**Client:** The target is a co-chaperone DjlA N-terminal domain-containing protein from Chromatiaceae: MSTLELTPYPDNSAEALLRVITLFIVSDGEVADGEVEILDDLGVFETLGVDHNRFAEVFDAYCDDLIAHAGTSRYVGLNDLEWIDAVLAPVTEVSRRRMLARVLLLVARADGHFADSELAIYRRILERWEIDLDSLAEAD

The starting nanobody, numbered sequentially, is: QVQLQESGGGLVQAGGSLRLSCAASGSITRHSIMGWYRQAPGKQREFVAISGRTVTKYAGSVKGRFTISRDNAKNTVYLQMNSLEPEDTAVYYCNVASIFDIYWGQGTQVTVSA

**Consultant:** Every structure and outcome discussed here is computed, and none is measured.

**Client:** What happens with glycine in place of Ser98 and tyrosine in place of Ile99, in the binder's CDR3 loop?

**Consultant:** Computed binding goes down sharply. Ile99 rests against target Leu42, Thr47, Met99 and Val103, while Ser98 makes little contact. The variant cannot be placed reliably on the target. Tyrosine may be too bulky for that largely nonpolar patch, or glycine may loosen the loop.

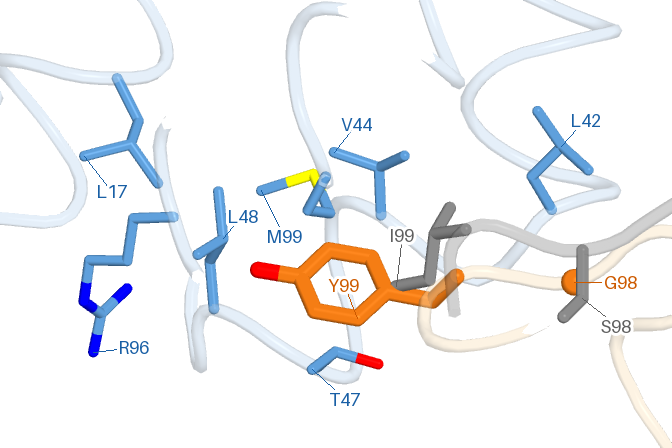
Tyrosine in place of Ile99 and glycine in place of Ser98 near target Leu42 and Met99, with old side chains gray, new ones orange and target residues blue. Each close-up shows one of several predicted models, with close polar atoms joined by dashes; only those that persist from model to model count as bonds in the text.

**Client:** And asparagine in place of Ser98, with leucine in place of Ile102, also in CDR3?

**Consultant:** That is a poorer predicted binder than the starting design. Asparagine only grazes the target, as serine does. Ile102 lies against target Arg102 and Ala137, but leucine keeps only Ala137, so the side chain's branching may matter.

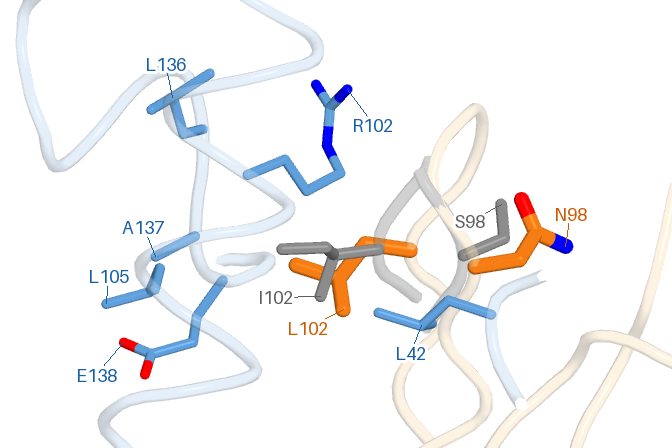
Leucine in place of Ile102 and asparagine in place of Ser98, near target Leu42, Arg102 and Ala137.

**Client:** What about glycine in place of Asp101, in the same loop?

**Consultant:** The modelled interaction gets stronger, and this becomes the working design. Both residues merely brush target Arg102, and binder Phe100 even loses its backbone hydrogen bond to that arginine. The contacts don't explain the gain, though glycine may let the loop settle more comfortably.

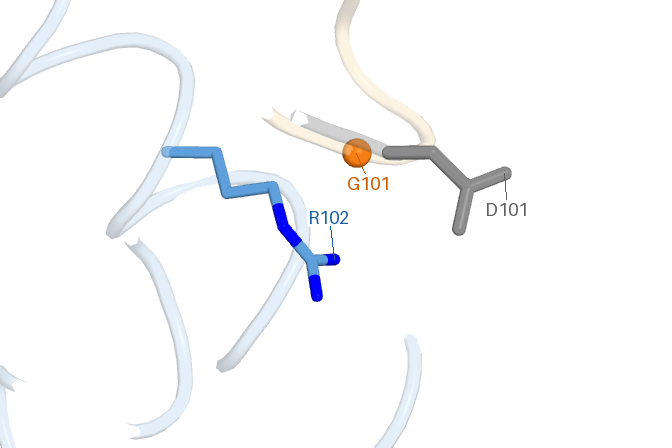
Glycine in place of Asp101, beside target Arg102.

**Client:** How does asparagine in place of Ile33, in CDR1, compare with that?

**Consultant:** It is a much poorer predicted binder. Isoleucine nestles against target Ile38 and Leu42, whereas asparagine hardly reaches Asp41 and Leu42. Binder Val55 also loses its contact with target Ile38. A short polar amide probably cannot cover this hydrophobic face of the helix.

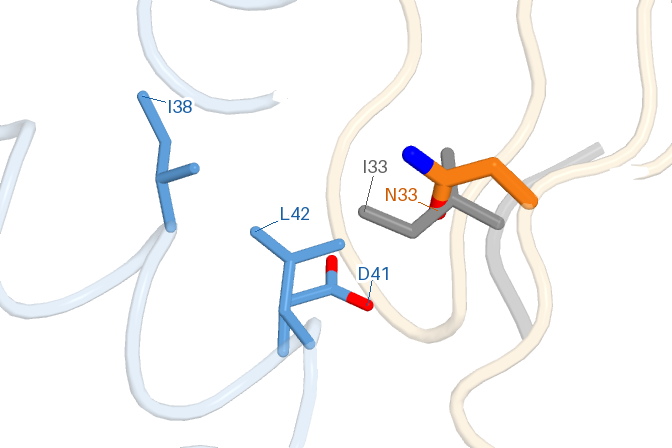
Asparagine in place of Ile33, near target Ile38, Asp41 and Leu42.

**Client:** Suppose we combine asparagine in place of Val55, in CDR2, with aspartate in place of Ser98 and tryptophan in place of Ile102?

**Consultant:** The modelled interaction gets far weaker, and no trustworthy arrangement emerges. In the working design, Val55 sits against target Glu37, Ile38 and Asp41, Ile102 meets target Leu106, and Ser98 skims the surface. Added polarity, charge or bulk could each be responsible.

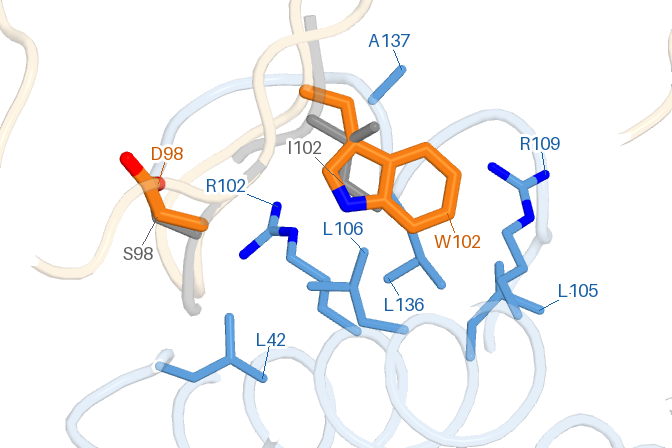
Tryptophan in place of Ile102 and aspartate in place of Ser98, near target Leu42, Arg102 and Leu106.

**Client:** What does valine in place of Ile102 do alone?

**Consultant:** Computed binding goes down. Valine gives up target Leu106 for Arg102 and Ala137, and forms a backbone hydrogen bond with target Ala139. Isoleucine's extra carbon seems to provide hydrophobic reach that these new contacts cannot replace.

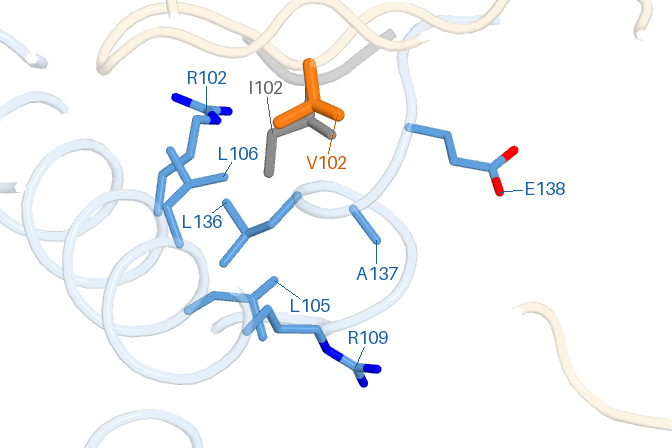
Valine in place of Ile102, near target Arg102, Leu106 and Ala137.

**Client:** And that same mutation with asparagine in place of His31, in CDR1, and arginine in place of Thr54, in CDR2?

**Consultant:** The result is a poorer predicted binder than the working design. Asparagine keeps histidine's hydrogen bond to target Glu46 but loses those to the backbone of Asp41 and Gly43. Arginine trades threonine's side-chain hydrogen bond with target Asp41 for a salt bridge to Asp40, and valine again leaves target Leu106. The cost cannot be assigned to one mutation.

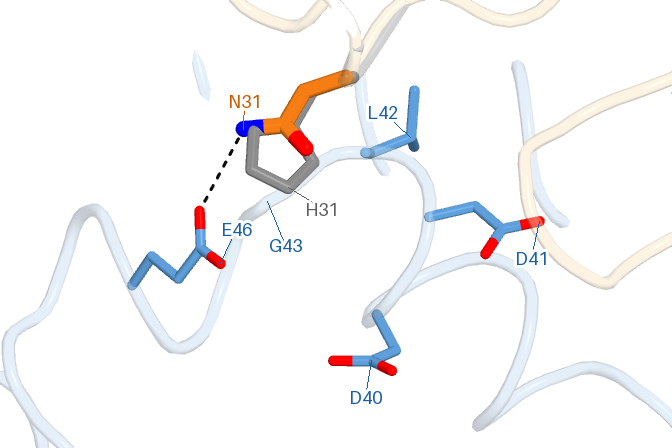
Asparagine in place of His31, near target Asp41, Gly43 and Glu46.

**Client:** What about leucine in place of Ile33, arginine in place of Lys57 and tyrosine in place of Phe100, one in each loop?

**Consultant:** Computed binding goes up, and all three join the working design. Lys57 leans on target Ala110, whereas arginine forms a salt bridge with target Glu37 and a hydrogen bond to the backbone of Gly34. Leucine keeps target Leu42 but not Ile38, and tyrosine, like phenylalanine, makes scant contact. Arginine's ability to donate several hydrogen bonds is a plausible cause, though its effect is not isolated.

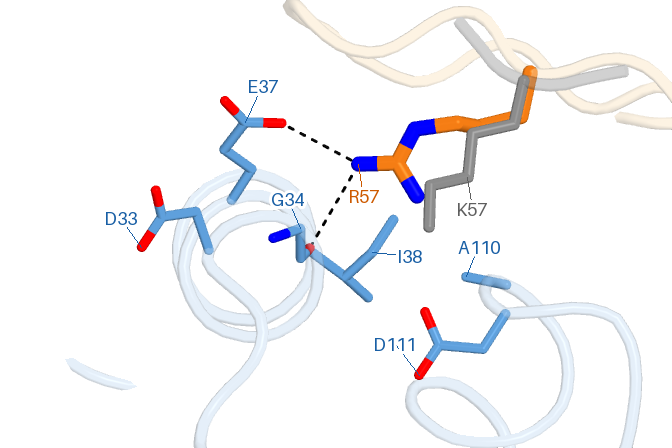
Arginine in place of Lys57, near target Gly34, Glu37 and Ala110.

**Client:** How does asparagine in place of Arg53, in CDR2, fare?

**Consultant:** Computed binding is essentially unchanged, so arginine stays. Both residues hydrogen-bond to target Asp41 through their backbone, which probably explains why the side chain matters little.

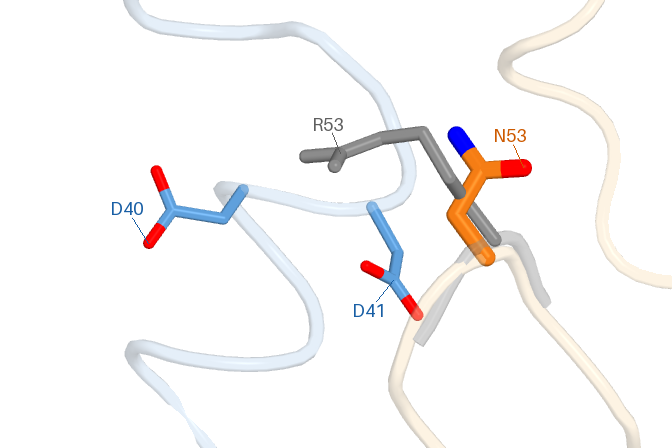
Asparagine in place of Arg53, beside target Asp40 and Asp41.

**Client:** And threonine in place of Arg57, with asparagine in place of Tyr103 at the end of CDR3?

**Consultant:** The modelled interaction gets weaker. Threonine touches target Ala110 and hydrogen-bonds to its backbone, but arginine's links to target Gly34 and Glu37 vanish, as does binder Val55's packing against target Asp41. Binder position 103 is peripheral either way, so losing the long, positive side chain is the likelier cause.

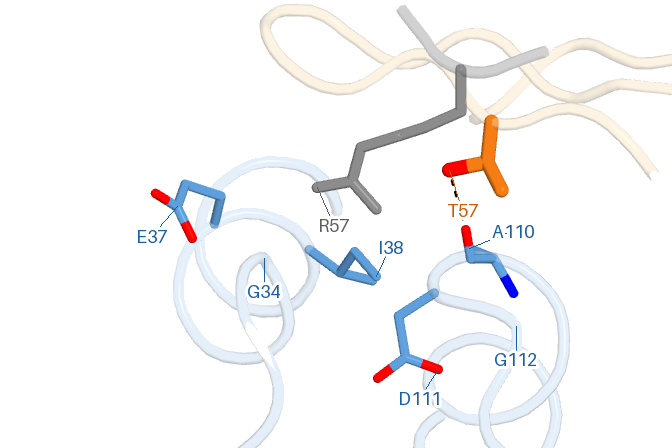
Threonine in place of Arg57, near target Gly34, Glu37 and Ala110.

**Client:** What comes of lysine in place of Arg30, in CDR1, plus asparagine in place of Arg53 and phenylalanine in place of Tyr100?

**Consultant:** The modelled interaction holds about steady, and none is adopted. Lysine loses Arg30's salt bridge to target Glu46, asparagine preserves the backbone bond to target Asp41, and either ring at binder position 100 touches only lightly. Binder Tyr103 gains contact with target Ala139, so small effects may cancel.

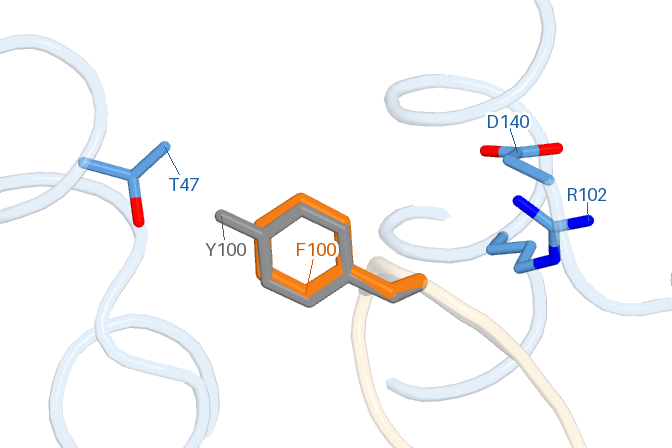
Phenylalanine in place of Tyr100, near target Thr47, Arg102 and Asp140.

**Client:** What about isoleucine in place of Thr56, in CDR2, and glycine in place of Ala97, in CDR3?

**Consultant:** This is a better predicted binder and becomes the working design. Neither residue at binder position 56 contacts the target consistently, and glycine only grazes target Leu42 and Leu106, whereas alanine presses on Leu106. The contacts offer no clear reason, although removing the methyl group might give neighbouring residues room.

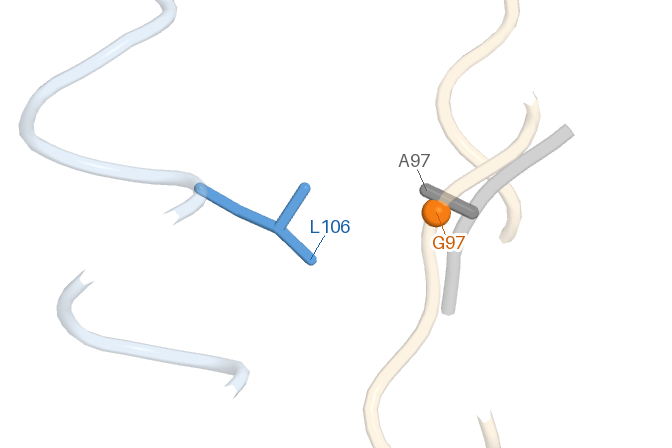
Glycine in place of Ala97, beside target Leu106.

**Client:** And lysine in place of Arg30 by itself?

**Consultant:** It makes no appreciable difference to computed binding, and Arg30 is retained. The salt bridge to target Glu46 disappears, leaving lysine just brushing target Asp41. That bridge appears dispensable, perhaps because water competes for both charges.

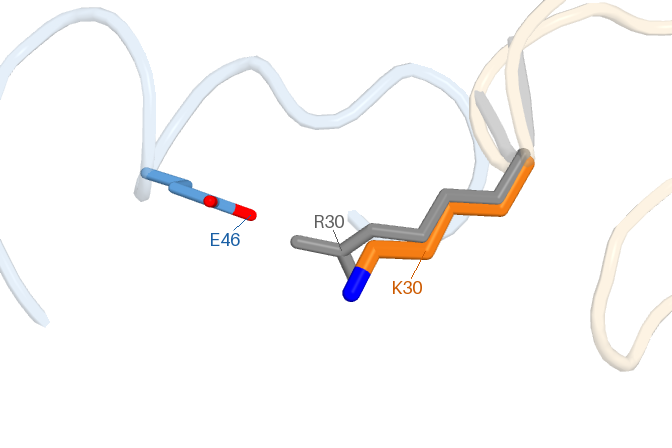
Lysine in place of Arg30, near target Glu46.

**Client:** How about methionine in place of Leu33 and serine in place of Gly97?

**Consultant:** Computed binding goes down. Methionine keeps target Leu42 and adds Ile38, and serine meets target Leu106, but binder Arg57 loses its hydrogen bond to target Gly34. The extra packing may come at the price of nudging the loops out of position.

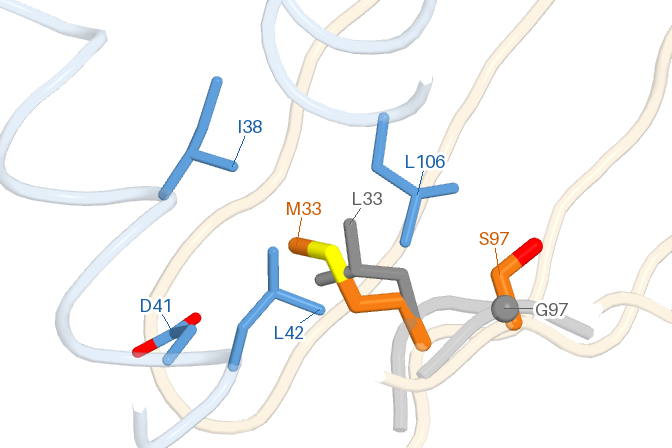
Methionine in place of Leu33 and serine in place of Gly97, near target Ile38, Leu42 and Leu106.

**Client:** What follows from leucine in place of Gly97, arginine in place of Ser98 and valine in place of Ile102?

**Consultant:** That variant is a far poorer predicted binder. Leucine reaches target Leu106 and arginine makes little contact, while valine exchanges Ile102's packing against target Arg102, Leu105 and Leu106 for Ala137 alone. Despite some new contacts elsewhere, binder His31 loses both bonds to the target backbone, and framework Phe47 leaves target Gly112. Crowding in CDR3 may shift the whole nanobody.

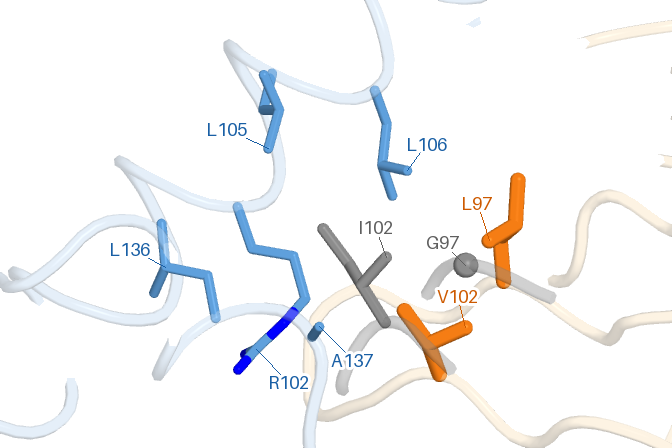
Valine in place of Ile102 and leucine in place of Gly97, near target Arg102, Leu105, Leu106 and Ala137.

**Client:** And glutamate in place of Leu33, with aspartate in place of Ser98?

**Consultant:** Here the modelled interaction gets weaker. Glutamate still lies against target Leu42, and aspartate remains marginal. Binder Arg53 gains a salt bridge to target Asp40 and binder Asn95 a hydrogen bond to target Arg109, but binder Arg57 loses its bonds to target Gly34 and Glu37. Negative charge probably suits neither the target's leucines nor its nearby acids.

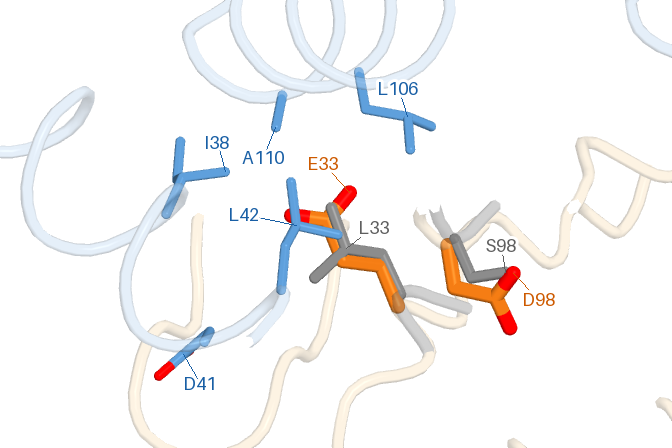
Glutamate in place of Leu33 and aspartate in place of Ser98, near target Asp41, Leu42 and Leu106.

**Client:** What about valine in place of both Gly97 and Gly101?

**Consultant:** Computed binding drops steeply. The valines contact target Leu106 and Ala139 respectively, whereas the glycines hardly touch the target. Other contacts appear too, but binder Tyr37 parts from target Arg109, binder Ile99 leaves target Val103, and binder Arg57 loses its bond to target Gly34. Valine restricts the backbone and may prevent a loop shape that glycine allows.

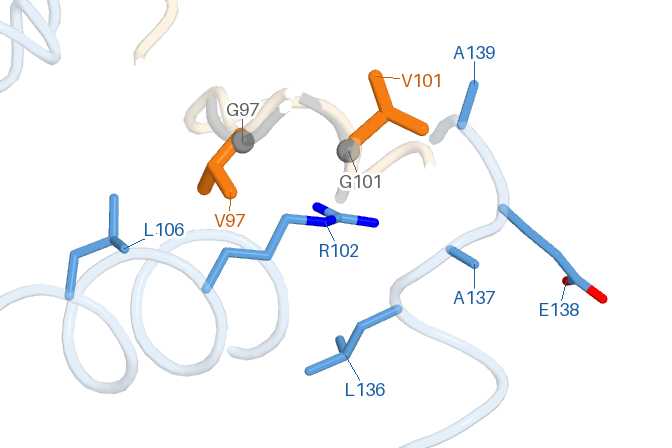
Valine in place of both Gly97 and Gly101, near target Arg102, Leu106 and Ala139.

**Client:** Which design is best overall?

**Consultant:** The working design, with leucine in place of Ile33, isoleucine in place of Thr56, arginine in place of Lys57, tyrosine in place of Phe100, and glycine in place of both Ala97 and Asp101. It is a far better predicted binder than the start, and its interface is modelled with confidence.

Its sequence is: QVQLQESGGGLVQAGGSLRLSCAASGSITRHSLMGWYRQAPGKQREFVAISGRTVIRYAGSVKGRFTISRDNAKNTVYLQMNSLEPEDTAVYYCNVGSIYGIYWGQGTQVTVSA

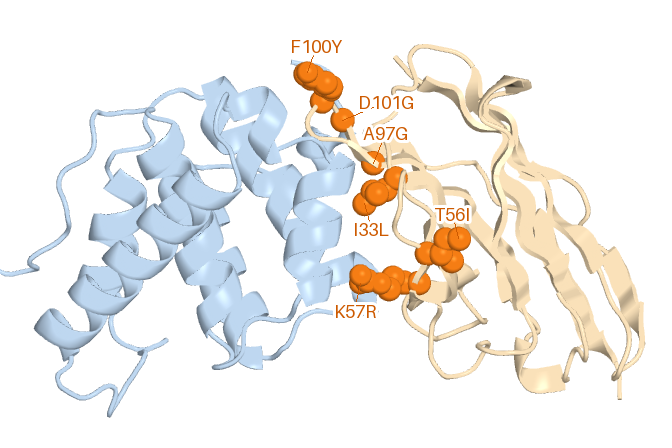
The whole final complex, with the target pale blue, the binder pale orange and side chains that differ from the start as orange spheres.

**Client:** So what does this target want from a binder?

**Consultant:** The predictions favor aliphatic side chains on its hydrophobic helix faces: leucine or isoleucine at binder position 33 against target Leu42, binder Ile99 against target Thr47, Met99 and Val103, and binder Ile102 against target Arg102, Leu105 and Leu106. Framework Tyr37 and Phe47 add aromatic contacts with target Arg109 and Gly112.

Along the target's acidic stretch, they favor hydrogen-bond donors and a well-placed positive charge. Binder His31 bonds to target Asp41, Gly43 and Glu46, binder Thr54 and Val55 hold target Asp41, and binder Arg57 pairs with target Glu37. Binder positions 30, 53 and 100 tolerate the alternatives tried.

In CDR3, they favor glycine at 101 and probably at 97. They argue against asparagine at binder position 33 and valine at 102 and, from combined mutations only, against bulk at 97 or 99, acid at 33, and replacing Ser98. Extra contacts are no guarantee of stronger predicted binding when established ones are lost.